# Designing an antibody against a FeoA-like domain

The surface this antibody covers is made of a short stretch of helix, several strands and the loops around them, mixing charged and nonpolar side chains. It belongs to a ferrous iron transporter FeoA-like domain-containing protein from Flavobacteriales.

Target: MQCTFAPVMILTEAPFGRHLILTQVLDADLEIKLLELGFDTQTKFSVLRQAPFNGPLTLRNEKTQIILRGEDAQMIEVSIV

Starting antibody Fv: VH: EVQLVQSGGGLVQPGRSLRLSCTASGFTFRYHADSWVRQAPGKGLEWVGFIDVKSEGGTTEYAASVKGRFTISRDDSKSIAYLQMNSLKTEDTAVYYCTRPYQNHRYWGQGTLVTVSS VL: DVVMTQSPLSLPVTPGEPASISCRSSQSLLDSFGNNFLDWYLQKPGQSPQLLIYLADERASGVPDRFSGSGSGTDFTLKISRVEAEDVGVYYCMQNEGGLRLTFGPGTKVDIK

The predicted pose of the binder on its target:
Amino acid sequence: MQCTFAPVMILTEAPFGRHLILTQVLDADLEIKLLELGFDTQTKFSVLRQAPFNGPLTLRNEKTQIILRGEDAQMIEVSIV
Amino acid sequence: EVQLVQSGGGLVQPGRSLRLSCTASGFTFRYHADSWVRQAPGKGLEWVGFIDVKSEGGTTEYAASVKGRFTISRDDSKSIAYLQMNSLKTEDTAVYYCTRPYQNHRYWGQGTLVTVSS
Amino acid sequence: DVVMTQSPLSLPVTPGEPASISCRSSQSLLDSFGNNFLDWYLQKPGQSPQLLIYLADERASGVPDRFSGSGSGTDFTLKISRVEAEDVGVYYCMQNEGGLRLTFGPGTKVDIK
């Protein structure tokens, strides 16, 4: 068994196109909004793209696709799954 | 600015070894896999192998043509990936590229020529 | 192992006219989220490969909108709506197995008639 926790990274630095799992949201209001959009800390997803100049990210999970502001993405931690 | 700067390469005799290096800057090195691709003169692109991130076990895979002879490694503290090429054959003559994804892009090194000839 | 094929292998073009390149994989390139792990590259003479299209239909940053990708699963197409002289080179499709194993098609050489 590997270590007791998976390494985490900030969403904007994570490898796009790979499957990721949301591990933590660093802002409580953002966390609630993400949950309402179908993204909680057990949700698997991919980042498809980011607009230029730290623009919005497009995220896709099994159910839906959302657009997330670049500044909000900096408050989200993920791991590769 | 993302950059991949390659070094190593040159002319060697069959059966000898070379080590290629690929130094990355402008992004967080440890979050991304490293892949090597080669192109023999006048031919197409051929995948050589990859090394995954250490957080996923640092696994490697190789093309059948090089498996057992080539070894990919990485030093995350220095942001360098290596391609160790042993038991070189004339068929290994090619320009070798390191390549890594970052955000919406895949970045490529400038290419390093390896010539294997008597 | 995934086998990638391209058609045609050589494509003489007239500037201003459209061009189309086909790519087929031996296995589906869809992941469980419905993403197609198929990229298109252009290698201009004497240069490293340059990403044009990722995820089958997404243009990379700085790529002109005359380039478009389409297709899903095993069949993919790159289209150039109006070929320009700077578009000459070899076009490769590439399967991108989760960003790890890369498999290239044989390339399509695009050249001006």
């Amino acid at each position: 068994m590997q270590c007791t926790f998976a390494p985490v990274m900030i969403l904007t630095e994570a490898p796009f196109g790979r499957h990721l799992i949301l591990t933590q949201v660093l802002d409580a209001d953002l966390e609630i909004k993400l949950l309402e959009l179908g993204f909680d800390t057990q949700t698997k997803f991919s980042v498809l793209r980011q607009a230029p100049f730290n623009g919005p990210l497009t995220l896709r999970n099994e159910k839906t696709q959302i657009i997330l502001r670049g500044e909000d993405a900096q408050m989200i931690e993920v791991s590769i799954v | 600015e993302v950059q991949l700067v390659q070094s190593g390469g040159g002319l060697v005799q069959p059966g000898r070894s070379l080590r290629l290096s690929c130094t990355a800057s402008g992004f967080t090195f440890r979050y991304h896999a490293d892949s090597w691709v080669r192109q023999a003169p006048g031919k197409g692109l051929e995948w050589v192998g990859f090394i995954d991130v250490k957080s996923e076990g640092g696994t490697t895979e190789y093309a059948a043509s090089v498996k057992g002879r080539f070894t990919i490694s990485r030093d995350d503290s220095k942001s360098i990936a290596y391609l160790q090429m042993n038991s070189l054959k004339t068929e290994d003559t090619a320009v070798y590229y390191c390549t890594r994804p970052y955000q919406n892009h895949r970045y490529w090194g400038q290419g390093t020529l390896v010539t294997v000839s008597s | 192992d995934v086998v990638m094929t391209q058609s045609p292998l050589s494509l003489p073009v007239t500037p201003g006219e459209p061009a189309s390149i086909s790519c087929r994989s031996s296995q589906s390139l869809l992941d469980s989220f419905g993403n197609n792990f198929l990229d298109w590259y252009l290698q201009k003479p004497g240069q490293s490969p340059q990403l044009l299209i990722y995820l089958a239909d997404e243009r990379a940053s700085g790529v002109p909108d005359r380039f478009s990708g389409s297709g899903s699963g095993t069949d993919f197409t790159l289209k150039i709506s109006r070929v320009e002289a700077e578009d000459v080179g070899v076009y490769y499709c590439m399967q991108n197995e989760g960003g790890l194993r890369l498999t290239f098609g044989p390339g399509t050489k695009v050249d001006i008639k």

Every complex here is a computed model, and every outcome is predicted rather than measured. HC and LC mark the binder's heavy and light chains, and unprefixed residues belong to the target. Numbering is sequential along each chain. Each variant is built on, and compared with, the best design so far: the baseline.

## HC Q103V

Problem: HC Q103 rests against target F16 and hydrogen-bonds to Q50. What happens with valine?

Solution: The swap is predicted to be severely damaging, and no reliable pose emerges. Valine probably lacks the reach and hydrogen-bond donor this site needs.

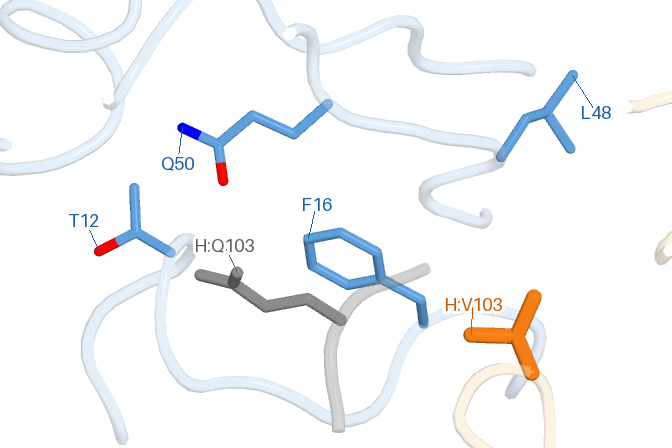
HC Q103V overlaid on the baseline pose near F16 and Q50, with the old side chain gray, the new orange and target residues blue. In every panel, a dashed line is a polar contact in that particular model; the discussion ignores those that don't recur across predictions.

## HC H32L and LC D31L

Problem: HC H32 touches P15 and hydrogen-bonds to E13's backbone, while LC D31 hydrogen-bonds to H19. How do two leucines fare?

Solution: This variant is predicted to bind far worse, and its placement is uncertain. Losing either polar side chain could be responsible.

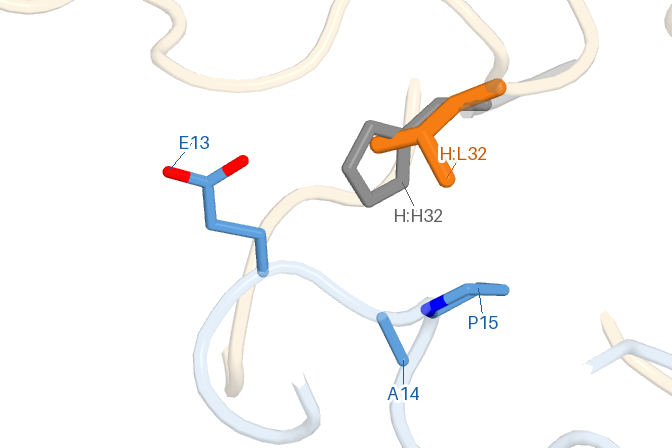
HC H32L overlaid on the baseline pose beside E13, A14 and P15.

## HC H32Y and HC N104G

Problem: HC H32 meets E13 and P15; HC N104 lies against R49 and hydrogen-bonds to Q50's backbone. What do tyrosine and glycine do?

Solution: Together they are predicted to diminish binding. Tyrosine keeps histidine's contacts and adds A14, but glycine only grazes F16. Either swap may carry the cost.

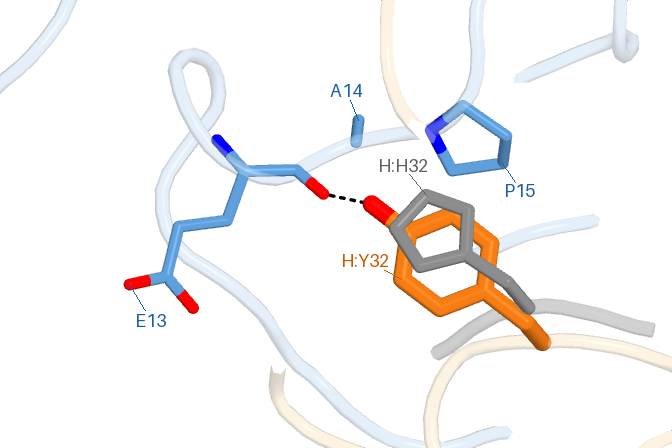
HC H32Y beside E13, A14 and P15.

## HC Y31V

Problem: HC Y31 leans on M9 and E13. Can valine take its place?

Solution: Much worse binding is predicted, without a dependable pose. The broad ring likely covers surface that valine cannot.

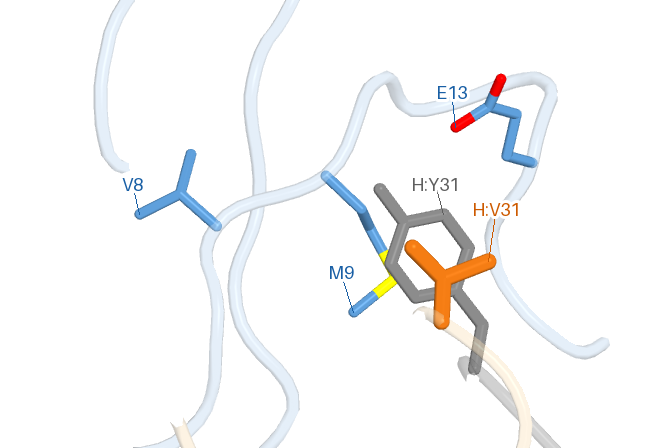
HC Y31V near V8, M9 and E13.

## HC H32Y

Problem: What if tyrosine replaces HC H32, against E13 and P15, on its own?

Solution: The swap is predicted to be damaging. It again adds A14, while HC Q103 trades its Q50 hydrogen bond for one to T12's backbone and HC N104 leaves R49. The larger ring may displace their loop, CDR-H3.

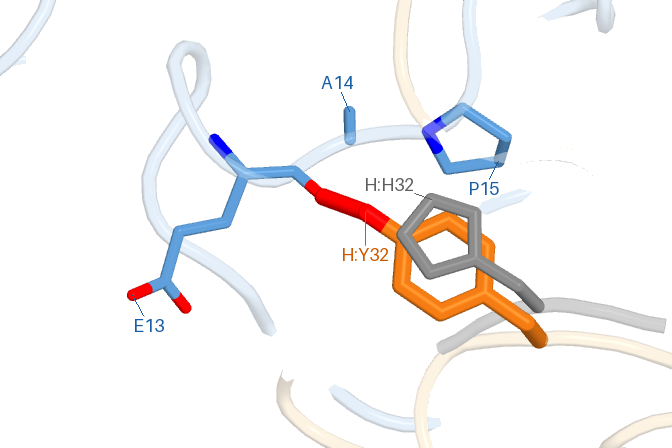
HC H32Y with E13, A14 and P15.

## LC D31N

Problem: LC D31 hydrogen-bonds to H19. How does its neutral counterpart, asparagine, compare?

Solution: It is predicted to diminish binding sharply, leaving no trustworthy pose. Since the shape hardly changes, the negative charge may be what matters.

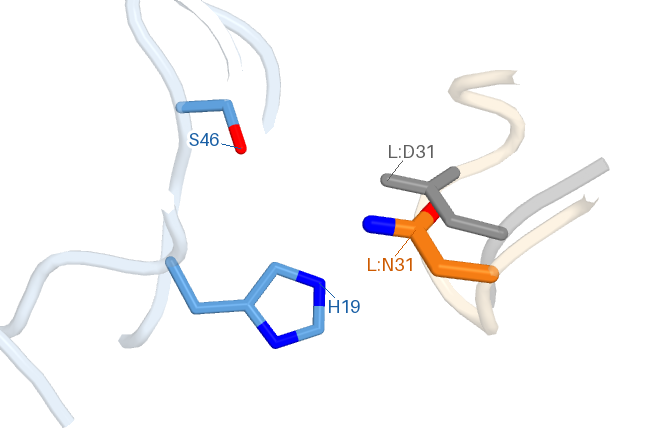
LC D31N near H19 and S46.

## LC F37Y

Problem: LC F37 sits against G17. What does adding a hydroxyl do?

Solution: The swap is predicted to be tolerated, and the baseline stays. Tyrosine keeps the contact and hydrogen-bonds to G17's backbone, perhaps only repaying the cost of shedding water.

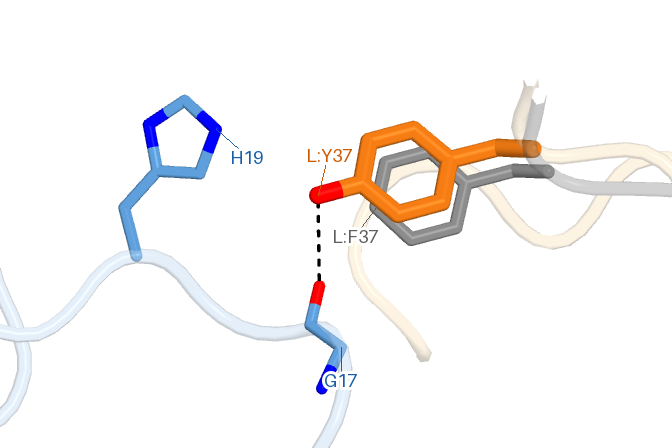
LC F37Y beside G17 and H19.

## LC S32Q and LC G34W

Problem: LC S32 just brushes H19, as LC G34 does R60. What follows from enlarging both?

Solution: The pair is predicted to be highly damaging, and the binder cannot be placed reliably. Added bulk may crowd the interface, or the loop may need glycine's flexibility.

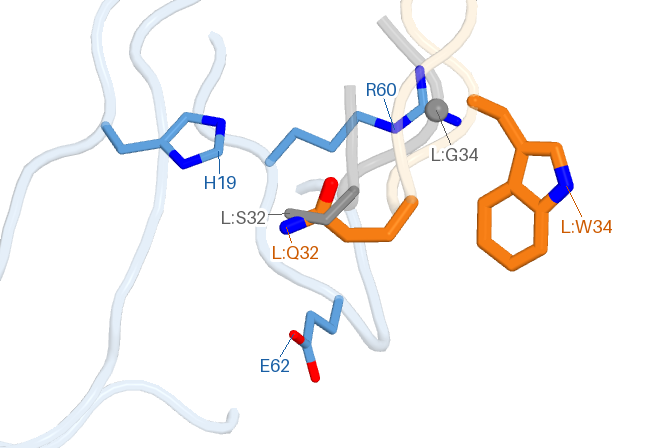
LC S32Q and LC G34W overlaid on the baseline pose near H19, R60 and E62.

## LC E58D

Problem: LC E58, in CDR-L2, lies along R49 and forms a salt bridge with it. What about a shorter acid?

Solution: Aspartate is predicted to boost binding and joins the baseline. The bridge survives, though the packing and LC D31's hydrogen bond to H19 disappear. Possibly a shorter side chain gives up less freedom on pairing.

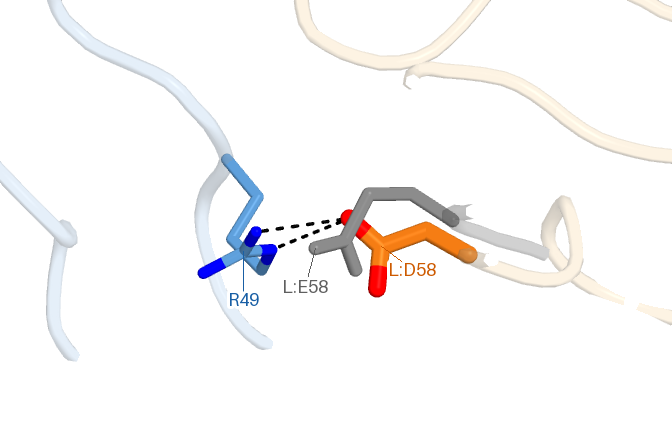
LC E58D beside R49.

## LC Y54Q

Problem: The framework residue LC Y54 also presses against R49. How does glutamine do there?

Solution: The variant is predicted to bind much worse. Glutamine only skims F16, L48 and R49, and HC Q103 loses its bond to Q50. A flat ring probably supports the arginine better.

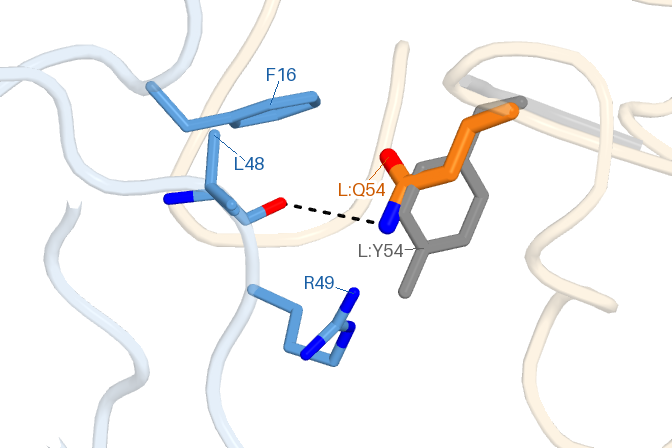
LC Y54Q near F16, L48 and R49.

## HC Q103K

Problem: HC Q103 contacts F16 and Q50. What does lysine bring?

Solution: This swap is predicted to be advantageous and is carried forward. Lysine also lies on F16 and hydrogen-bonds to Q50, as suits a long chain with a donor tip. These unchanged contacts do not explain the gain.

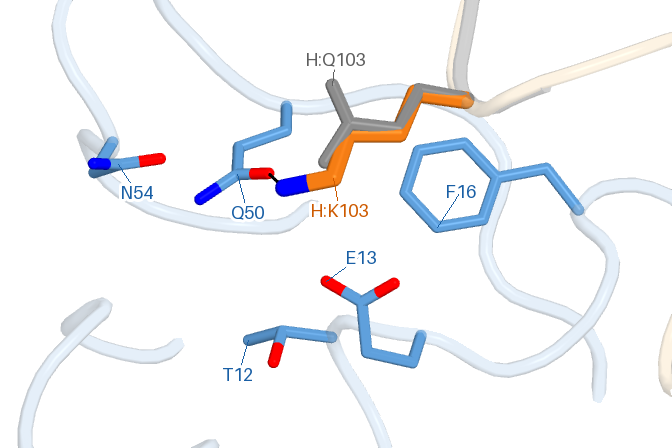
HC Q103K among E13, F16 and Q50.

## HC K103R

Problem: HC K103 now holds F16 and Q50. Is arginine equivalent?

Solution: Arginine is predicted to bind worse. It keeps both contacts, adding a salt bridge to E13 and a hydrogen bond to T12's backbone. Meanwhile E13 loses its bond with HC Y102 and gains one with HC T28, so the bulkier tip may disturb a better arrangement.

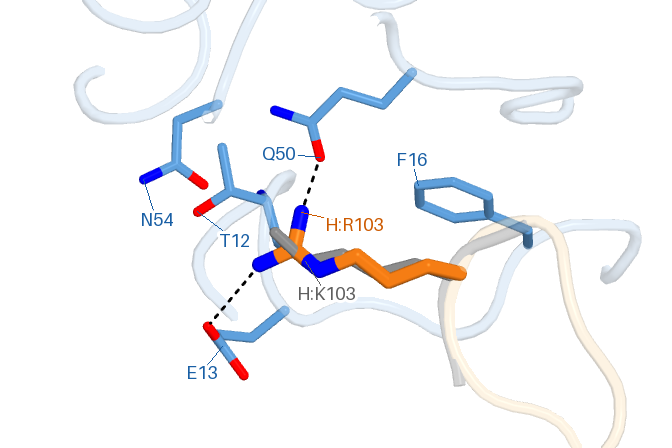
HC K103R among T12, E13, F16 and Q50.

## HC S55T and LC D58V

Problem: HC S55 touches P7, and LC D58 pairs with R49. How do threonine and valine fare?

Solution: Predicted binding falls steeply. Threonine hydrogen-bonds to F5's backbone, while valine scarcely reaches R49. The lost salt bridge is a plausible cause, though neither swap is tested alone.

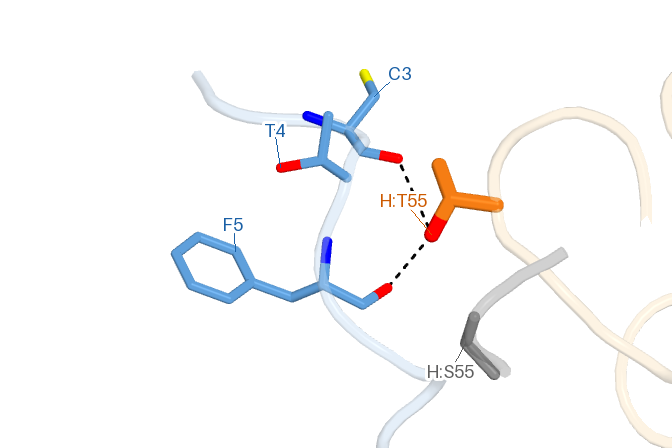
HC S55T near C3, T4 and F5, with the old binder overlaid on the new pose.

## HC N104S and LC S32L

Problem: HC N104 engages R49 and Q50, while LC S32 grazes H19 and E62. What if the first shrinks and the second grows?

Solution: The combination is predicted to be very damaging. Leucine settles against H19 and E62, but serine keeps only glancing contacts. Losing the Q50 backbone bond may matter, although leucine could share the blame.

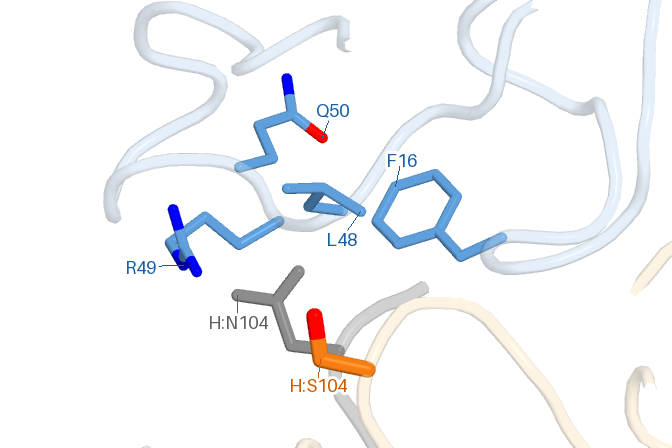
HC N104S near F16, L48, R49 and Q50.

## HC E56Q and LC N35T

Problem: HC E56 rests on I80; LC N35 touches L48 and hydrogen-bonds to R60. What do glutamine and threonine change?

Solution: The variant is predicted to bind better and becomes the baseline. Glutamine stays on I80 and hydrogen-bonds to its backbone, while threonine largely withdraws from L48 and R60. The amide, a donor unlike glutamate, may help, but neither swap can be credited separately.

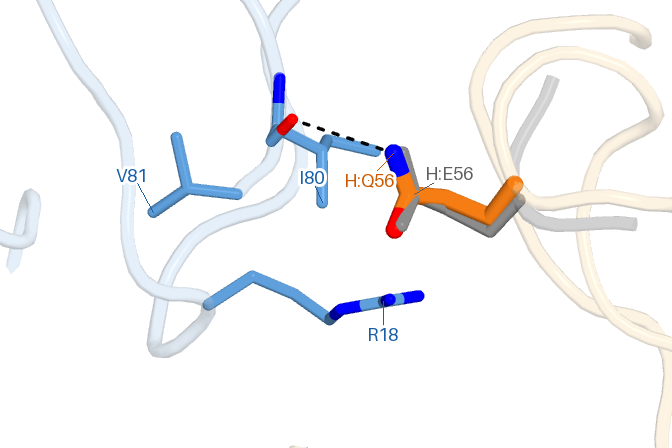
HC E56Q near R18, I80 and V81.

## LC F33S

Problem: LC F33 nestles among H19, K44, F45, S46, R60, N61 and E62, its backbone hydrogen-bonding to R60. Can serine serve here?

Solution: The swap is predicted to diminish binding greatly. Serine holds only R60, and neighbouring contacts with G17 and R49 go too. This pocket apparently needs filling.

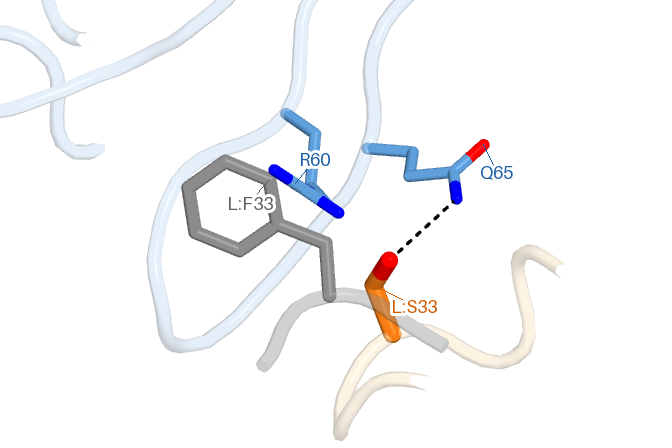
LC F33S near R60 and Q65, with the old binder overlaid on the new pose.

## LC F33L

Problem: What about leucine in place of LC F33, in that same pocket?

Solution: Leucine is predicted to be tolerated, without replacing the baseline. It retains H19, F45, R60, N61 and E62, suggesting that nonpolar bulk matters more than aromaticity.

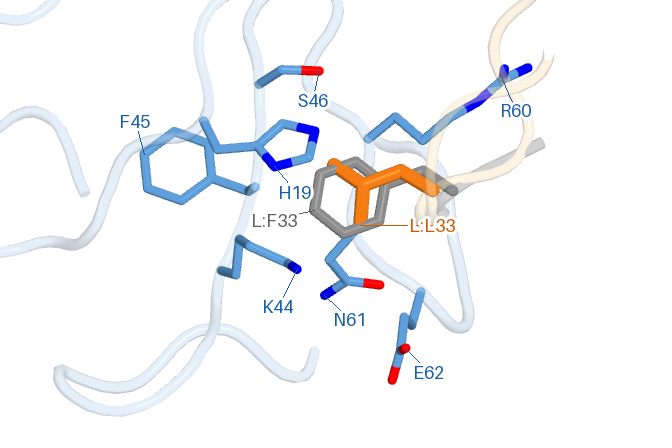
LC F33L among H19, F45, R60, N61 and E62.

## LC F33L and LC F37H

Problem: LC F33 fills its pocket, and LC F37 covers G17. What if they become leucine and histidine together?

Solution: Predicted binding is about the same, so the baseline stands. Leucine keeps most pocket contacts and histidine still covers G17, a site that seems to accept various rings.

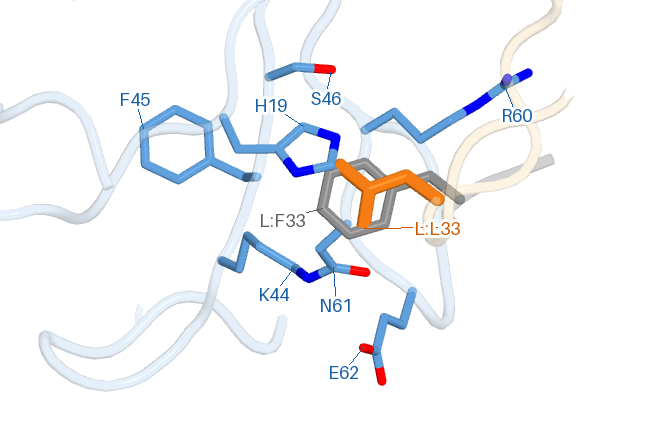
LC F33L among H19, K44, F45, R60 and E62.

## What this target wants

The best design carries HC E56Q, HC Q103K, LC N35T and LC E58D. It is predicted to bind far better than the start, with a confidently modelled interface.

Final design: VH: EVQLVQSGGGLVQPGRSLRLSCTASGFTFRYHADSWVRQAPGKGLEWVGFIDVKSQGGTTEYAASVKGRFTISRDDSKSIAYLQMNSLKTEDTAVYYCTRPYKNHRYWGQGTLVTVSS VL: DVVMTQSPLSLPVTPGEPASISCRSSQSLLDSFGTNFLDWYLQKPGQSPQLLIYLADDRASGVPDRFSGSGSGTDFTLKISRVEAEDVGVYYCMQNEGGLRLTFGPGTKVDIK

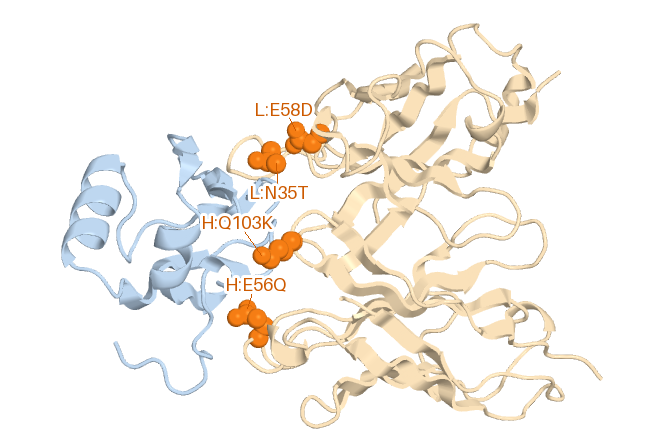
The final complex, with the target pale blue, the binder pale orange and changed side chains as orange spheres.

The predictions favor nonpolar bulk at LC 33 and tyrosines at HC 31, over M9 and E13, and LC 54, against R49. They favor aspartate at LC 58 for R49 and at LC 31 near H19, histidine at HC 32 against P15, and lysine at HC 103, spanning F16 and Q50. Amides at HC 56 and HC 104 reach the target's backbone, though their support comes only from paired swaps. LC 37 accepts several rings.

The predictions argue against small replacements for the interface rings, neutralizing those aspartates, valine or arginine at HC 103, and enlarging HC 32 or the LC 32 and LC 34 pair. Extra hydrogen bonds alone do not ensure better predicted binding.